Minibinder variants against a Chloroflexota HPPK

The surface covered by this binder is a target helix together with the strand and loop segments beside it. The helix offers a mixture of greasy side chains and charged ones, while the neighboring strands and loop add more greasy surface and some exposed backbone. The target is 2-amino-4-hydroxy-6-hydroxymethyldihydropteridine diphosphokinase (HPPK) from Chloroflexota, an enzyme of folate biosynthesis; the sequence shown may be one domain of it. Structures and binding outcomes alike were computed by a structure prediction model, which judged each interface, and nothing here was measured.

Target sequence: MQVLITLGSNINREQNVVEALARLEQQPDLEILAVSPVYVTQAVGADGKAAAQPAFSNAAICAETDLDPFTLRSKLRALEAAMGRVRTADKFAPRPIDLDIAFYGDRVLEVAGKVIPDPDVLRFAHVAAPLADVAGDWIHPQTGQTLAEIAAQHSM

Starting minibinder, 93 residues: NEESEEEKERRREKFLRKAYRVLDAIAKQYENKKAYSEPLSIEEFKKLLAFFKRLLLKLAKEMNIKLSDEDIERFSKRLEEVDERYIEIIRAQ

Backbone model:
Amino acid sequence: MQVLITLGSNINREQNVVEALARLEQQPDLEILAVSPVYVTQAVGADGKAAAQPAFSNAAICAETDLDPFTLRSKLRALEAAMGRVRTADKFAPRPIDLDIAFYGDRVLEVAGKVIPDPDVLRFAHVAAPLADVAGDWIHPQTGQTLAEIAAQHSM
Amino acid sequence: NEESEEEKERRREKFLRKAYRVLDAIAKQYENKKAYSEPLSIEEFKKLLAFFKRLLLKLAKEMNIKLSDEDIERFSKRLEEVDERYIEIIRAQ
């Protein structure tokens, strides 16, 4: 099964995304087929004002795996845990790295309460752009658009 | 089970190939000329490359992979090439 995985970070952003990429490349259960560039996105609100949200670094990979979606999610959660305990005064601070299943082939499904394809693909340029880099010809199973078309709509 | 010398060499080569693949992803960050909200400064990018070198050595140790001095020197030269290419790209903007 080919899958698309997103990587995101808002603390030590570029380093944490690079570390996650390197660790994913070394996973024996995943055959990495493509790796996107690392994107740096400003935290700007929808109204164009400076957002309270921190800036993000984002990337995506395309991989081949025999893992079922639940087992794959558990593996990604284990990688997140291995990368990160960051002590912070802000109890709402995001984790150092987020690893998410954005697509599991062309399947529409739910894994432990999370919807796949990831709805953020349709909402945010910083999610769509790296996915388009690794799988631009993929058809979104719910919209019928290619990922390249979806990314272009965000004018990244 | 002791690993043969041939098996150690295959693991080392595979590790390095995958490490170079990540370096290529870092290097491509600005060659696509896709819209970015803000590119890394030359200094920030240099720091990222230095971090990646340290990370490579850390991962090799974690995985019990022996990298020769020649491996490290070759990788360092590749990092310098990526750094210089980035400087060219930024200055051409």

On the target, the helix contributes E14, Q15, V18, E19, A22, R23, E25 and Q26 among others, and the strands and loop contribute E31, I32 and the stretch from V35 to V40. The starting binder met this surface with two helices and the loop between them. In helix 1, F15, K18, R21, V22, A25 and I26 faced the target; in the loop, Y36, S37 and L40; in helix 2, L48, F51, F52, L55, K58, L59, E62 and M63. Each variant below was compared with the parent sequence, meaning the best design up to that point. The parent changed only when a variant was predicted to bind better.

1. The first variant carried the substitution E62N and was predicted to bind far worse, so the parent sequence stayed as it was. E62 sat in binder helix 2, where its negative charge formed a salt bridge with target R23. With N62 the model no longer placed the binder with confidence, so there were no new contacts to read. Asparagine is polar but uncharged, and losing the charge pair probably mattered.

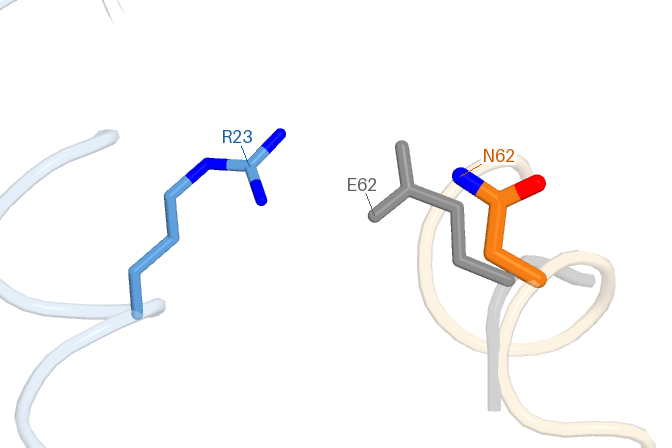
E62N in binder helix 2, with the old side chain in gray, the new one in orange and target R23 in blue; the variant is laid onto the earlier design's pose. In every panel, a dashed line is a polar contact in that particular model; the discussion ignores those that don't recur across predictions.

2. L59D, also in helix 2, was predicted to bind worse than the parent sequence and was not kept. L59 had rested against target R23. D59 instead hydrogen-bonded to target Q26, but contacts disappeared around it: F15 no longer touched Q26, L55 lost V18, and the salt bridge between binder E62 and target R23 was gone. A likely reason is that a small charged side chain could not replace the greasy bulk of leucine, and the single new hydrogen bond did not make up for it.

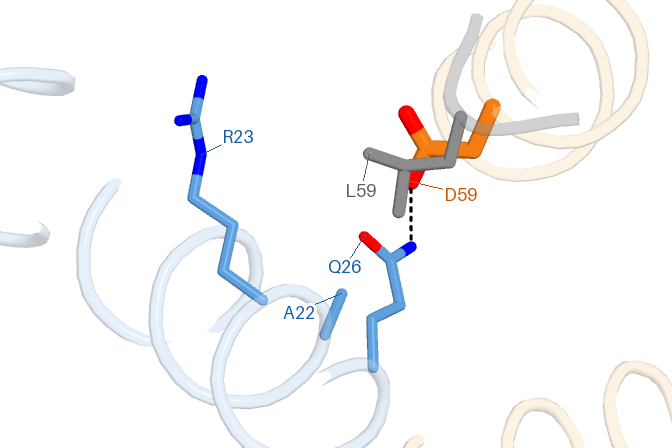
L59D in binder helix 2, shown with target A22, R23 and Q26.

3. The substitution E62Y returned to the partner of target R23 and underperformed the parent sequence by a large margin in silico. The parent still had glutamate here, paired with R23 through opposite charges. Tyrosine brought an aromatic ring and a hydroxyl but no negative charge, and again the model gave no trustworthy placement. The missing charge is the plainest explanation, though without a reliable pose it remains an inference.

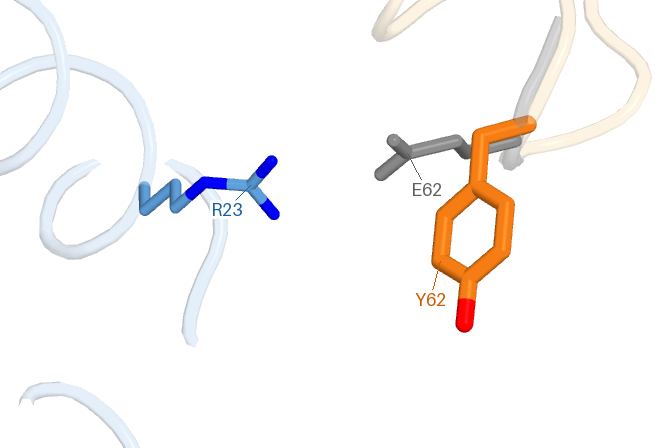
E62Y in binder helix 2, laid onto the earlier design's pose, with target R23.

4. K34D, in the binder's loop, was predicted to bind about as well as the parent sequence, which was left unchanged. K34 had made only marginal contact with target Y39, and D34 made no lasting contact with the target at all. Reversing the charge probably made little difference because the side chain contributed so little to the interface in the first place.

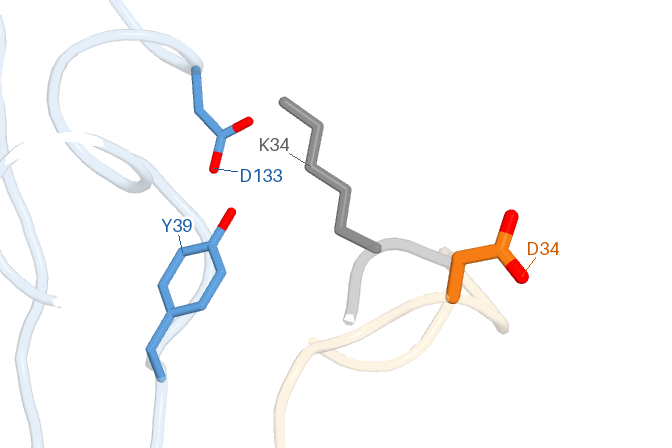
K34D in the binder loop, shown with target Y39 and D133.

5. L55H, in the middle of helix 2, was predicted to bind worse, and the parent sequence was retained. L55 had lain against target V18 and E19; H55 kept E19 but lost V18. Nearby, binder N32 gained contact with target P37 and F51 with E19, while R21 let go of E25 and L59 of R23. Histidine is more polar than leucine and so probably a poorer match for a greasy valine, although the shifts elsewhere may also have contributed.

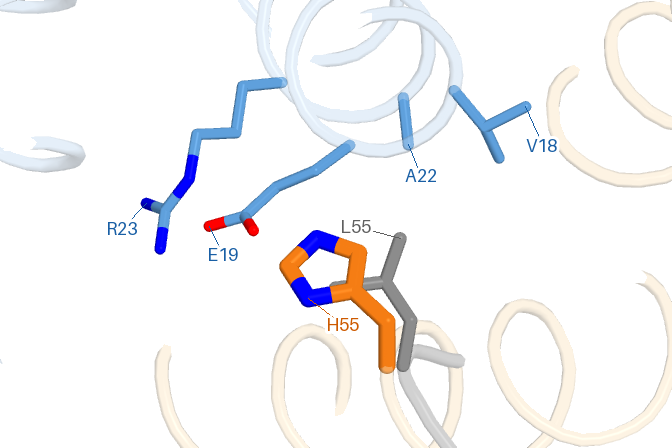
L55H in binder helix 2, shown with target V18, E19, A22 and R23.

6. F51Q, one helical turn before L55, was predicted to bind about as well as the parent sequence, so nothing was carried forward. F51 had packed against target Q15. Q51 still touched that residue and added a hydrogen bond to it. The backbone of binder F15 also gained a hydrogen bond to target Q26, while L48 lost its contact with Q15. Glutamine facing glutamine is a reasonable polar match, which may have offset the loss of the aromatic ring.

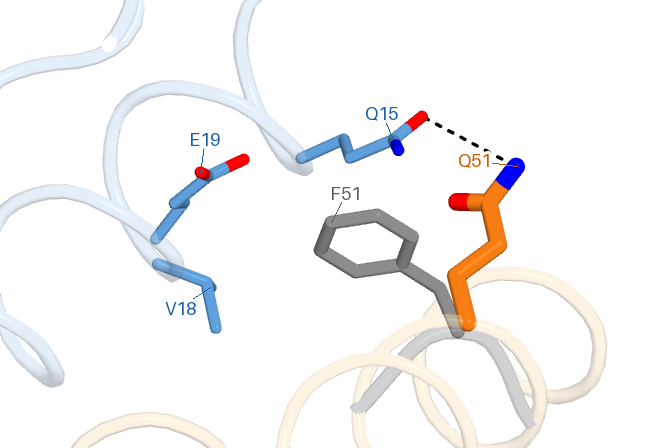
F51Q in binder helix 2, shown with target Q15, V18 and E19.

7. E62R reversed the charge at position 62 and was predicted to bind far worse than the parent sequence, which was kept. Glutamate had paired with target R23, whereas arginine would bring a second positive charge to the same spot. The model found no placement it could trust, so the clash of like charges is only inferred, but it is what simple electrostatics would suggest.

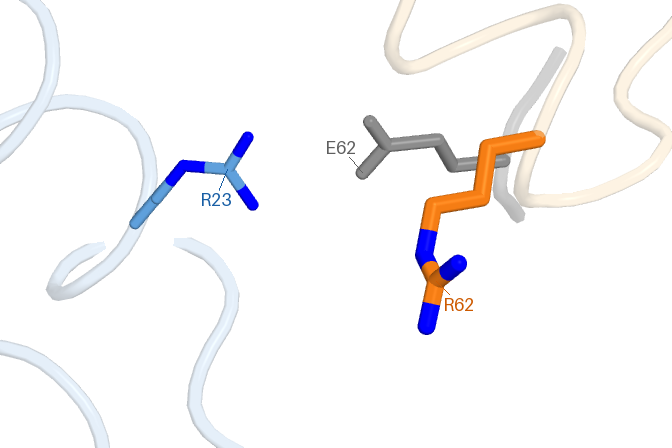
E62R in binder helix 2, laid onto the earlier design's pose, with target R23.

8. K28R, near the end of helix 1, matched the parent sequence in predicted binding and was not adopted. K28 had only grazed target P37, and R28 only grazed V35. The substitution kept the positive charge and altered a side chain at the margin of the interface, so a neutral result is unsurprising.

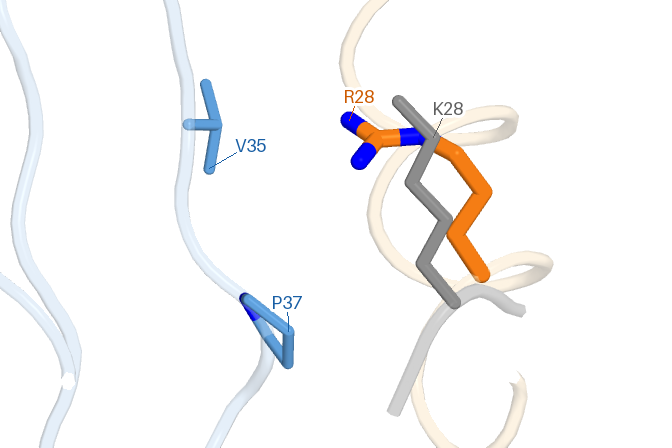
K28R in binder helix 1, shown with target V35 and P37.

9. E62W placed the largest natural side chain opposite target R23 and was predicted to bind far worse; the parent sequence kept its glutamate. The salt bridge had no counterpart in the variant, for which the model offered no dependable pose. Tryptophan is bulky and carries no charge, so its extra surface evidently did not compensate in the model for whatever glutamate provided.

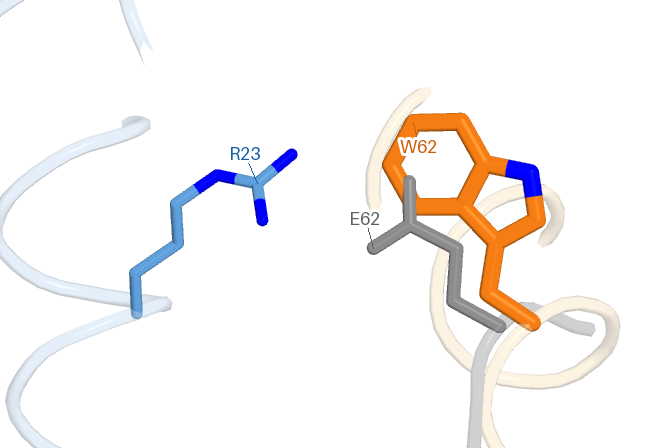
E62W in binder helix 2, laid onto the earlier design's pose, with target R23.

10. A19M, in helix 1, was predicted to bind better than the parent sequence and replaced it. A19 had scarcely reached target Q26, whereas M19 settled against target A22. Two other contacts appeared: a hydrogen bond from the backbone of binder F15 to target Q26, and a salt bridge between binder K58 and target E19. The longer, greasy methionine probably filled space that alanine had left open, but how much the other two contacts added cannot be separated.

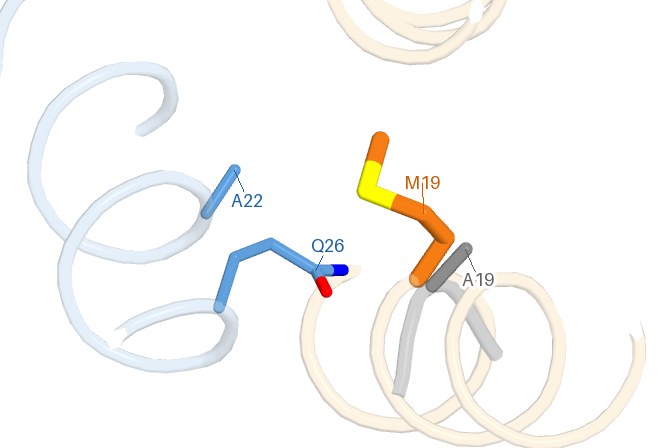
A19M in binder helix 1, shown with target A22 and Q26.

11. F15L was tried in the parent sequence that now carried M19, and it was predicted to bind worse, so F15 stayed. In helix 1, F15 had packed against target Q26 and hydrogen-bonded to it through its backbone. L15 only brushed Q26, and the backbone hydrogen bond was gone. Leucine is greasy too, but it is smaller and lacks the aromatic ring, which may be why contact was lost.

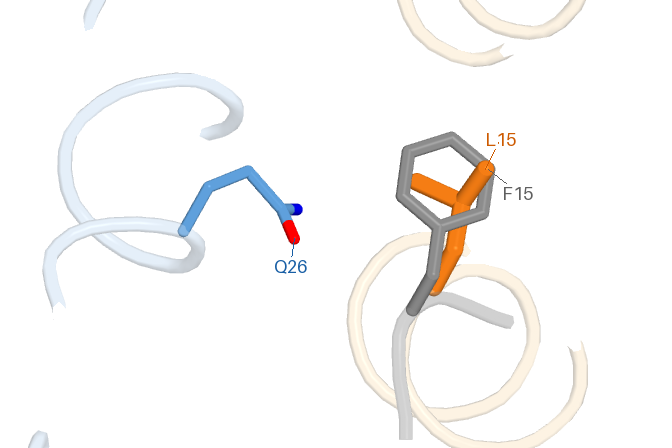
F15L in binder helix 1, shown with target Q26.

12. F51W was predicted to bind about as well as the parent sequence, which remained the M19 design. F51 had lain against target Q15 and E19; W51 held on to Q15 but not E19. One aromatic side chain replaced another, and the larger ring brought no additional contact, so any gain in size seems to have gone unused.

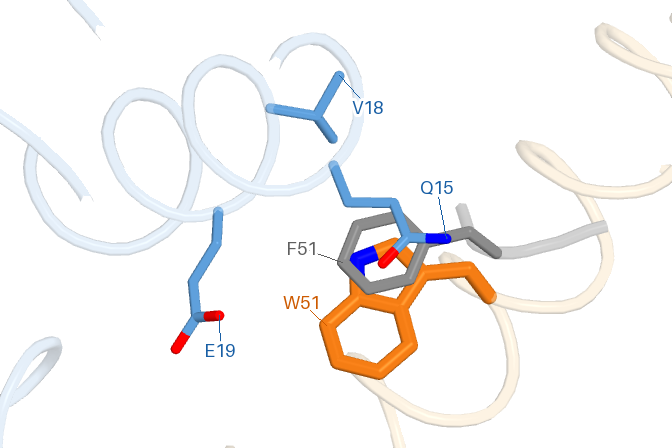
F51W in binder helix 2, shown with target Q15, V18 and E19.

13. A25W, in helix 1, outperformed the parent sequence in silico and became the new parent, now carrying both M19 and W25. A25 had touched only target V35. W25 reached L21, V35 and V38, and its side chain hydrogen-bonded to the backbone of S36. Binder K18 meanwhile exchanged a hydrogen bond to the backbone of E25 for a salt bridge with the same residue. Tryptophan's large aromatic surface suits a greasy patch like this one, which is the likeliest source of the gain.

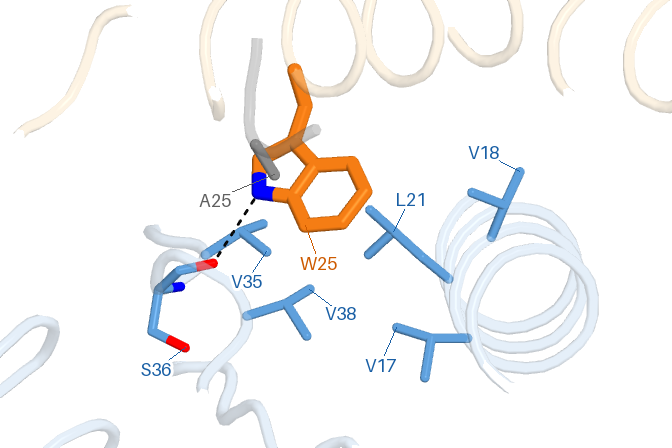
A25W in binder helix 1, shown with target V17, V18, L21, V35, S36 and V38.

14. Y36P, in the binder loop, was predicted to bind about as well as the new parent sequence and was not taken up. Y36 had packed against target Y39, but P36 made only slight contact with V38. Binder K18 regained its hydrogen bond to the backbone of target E25. The lost aromatic contact appears to have been worth little here, though the contacts do not show clearly why.

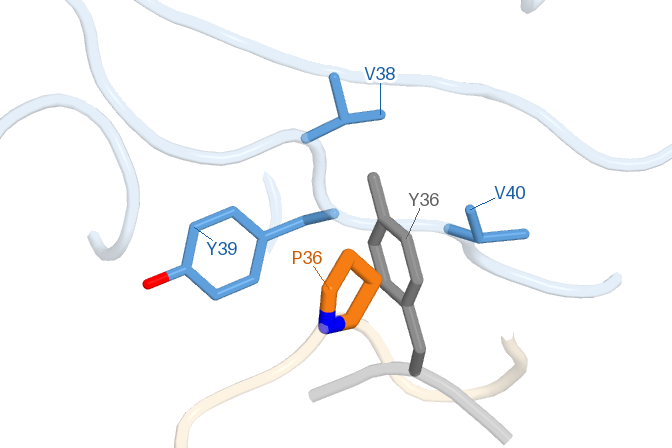
Y36P in the binder loop, shown with target V38, Y39 and V40.

15. L55Q left predicted binding about where it was, and the parent sequence kept leucine. In this parent L55 touched target E19 but not V18, and Q55 touched E19 as well. Glutamine is polar yet close to leucine in size, which may have been enough to hold the one contact that was at stake.

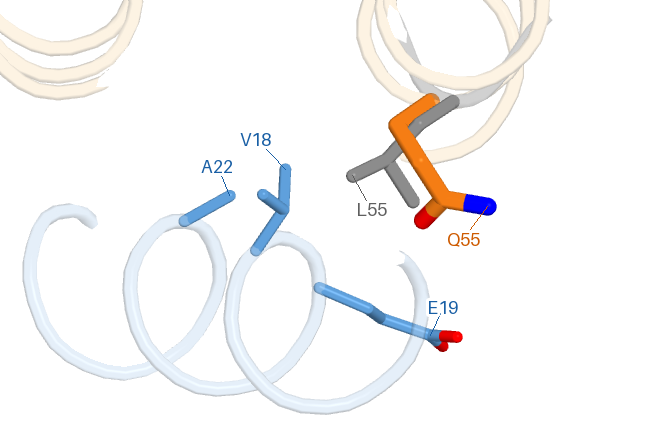
L55Q in binder helix 2, shown with target V18, E19 and A22.

16. L40M, in the loop, was predicted to bind about as well as the parent sequence, so L40 remained. Both leucine and methionine packed against target E14. They are greasy side chains of similar size, and the unchanged contact agrees with the unchanged prediction.

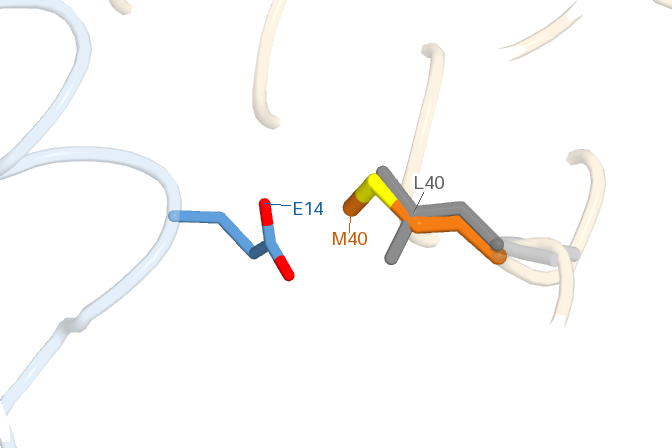
L40M in the binder loop, shown with target E14.

17. R21N, in helix 1, was also predicted to bind about as well as the parent sequence and was not carried forward. R21 had formed a salt bridge with target E25 and a hydrogen bond to the backbone of I32, while N21 barely met E25. On paper that is a real loss, and the contacts do not explain why the prediction held steady.

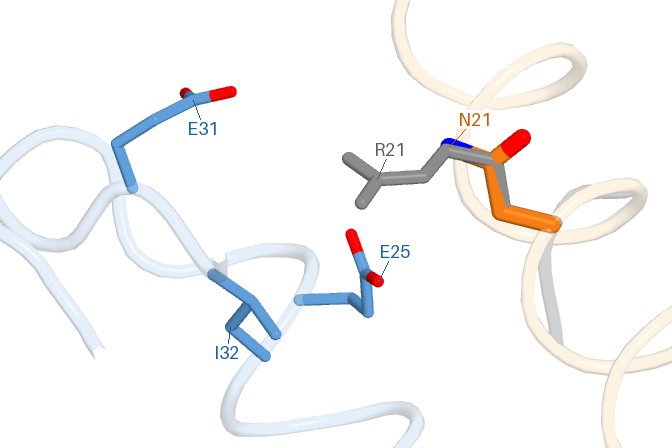
R21N in binder helix 1, shown with target E25, E31 and I32.

18. L40K was predicted to perform on a par with the parent sequence, which stayed as it was. L40 had packed against target E14; K40 did so too and added a salt bridge with it. Binder E38 gained a salt bridge with target R13 and contact with V40, but it also came close to the like-charged E14. That unfavorable approach may have cancelled some of the benefit.

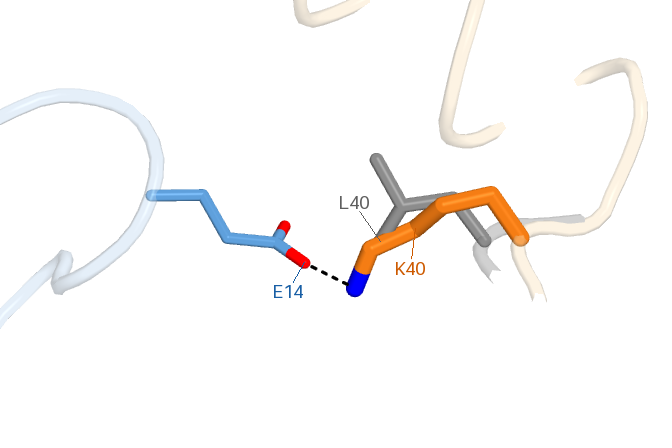
L40K in the binder loop, shown with target E14.

The best design overall was therefore the starting sequence with A19M/A25W, predicted to bind far better than the start, with an interface the model placed confidently.

Final sequence: NEESEEEKERRREKFLRKMYRVLDWIAKQYENKKAYSEPLSIEEFKKLLAFFKRLLLKLAKEMNIKLSDEDIERFSKRLEEVDERYIEIIRAQ

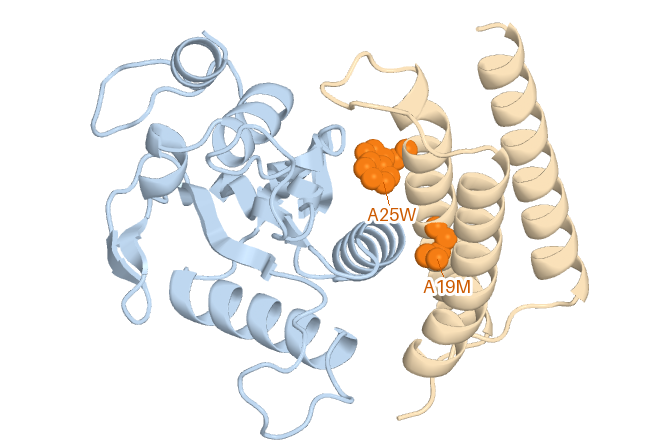
The whole final complex, with the target in pale blue, the binder in pale orange and the side chains that differ from the start as orange spheres.

What this target wants from a binder

The predictions favor a negative charge at position 62, opposite target R23. Asparagine, tyrosine, arginine and tryptophan all fared far worse there, and the one feature they share is the absence of that charge. Shorter aspartate was not tried, so the need for glutamate itself is unproven.

They also favor greasy bulk along helix 1. Phenylalanine at 15, against Q26, was preferred to leucine. Methionine at 19, against A22, and tryptophan at 25, across L21, V35 and V38, were each preferred to alanine, although other contacts shifted at the same time and no other large side chains were tested at either position.

In helix 2, leucine at 59 was preferred to aspartate, so a charged side chain is best avoided there. Position 55 is less clear: histidine was worse in the starting design, yet glutamine was neutral in the improved one, so the background may matter as much as the side chain.

Other positions looked tolerant. Residue 51 accepted glutamine or tryptophan, and 40 accepted methionine or lysine, without a predicted change. Single substitutions at 21, 28, 34 and 36 were neutral too, even where a contact was lost. An added salt bridge or hydrogen bond at the edge of the interface was therefore no promise of a gain. The predictions point instead to keeping E62 and filling the greasy surface beneath helix 1.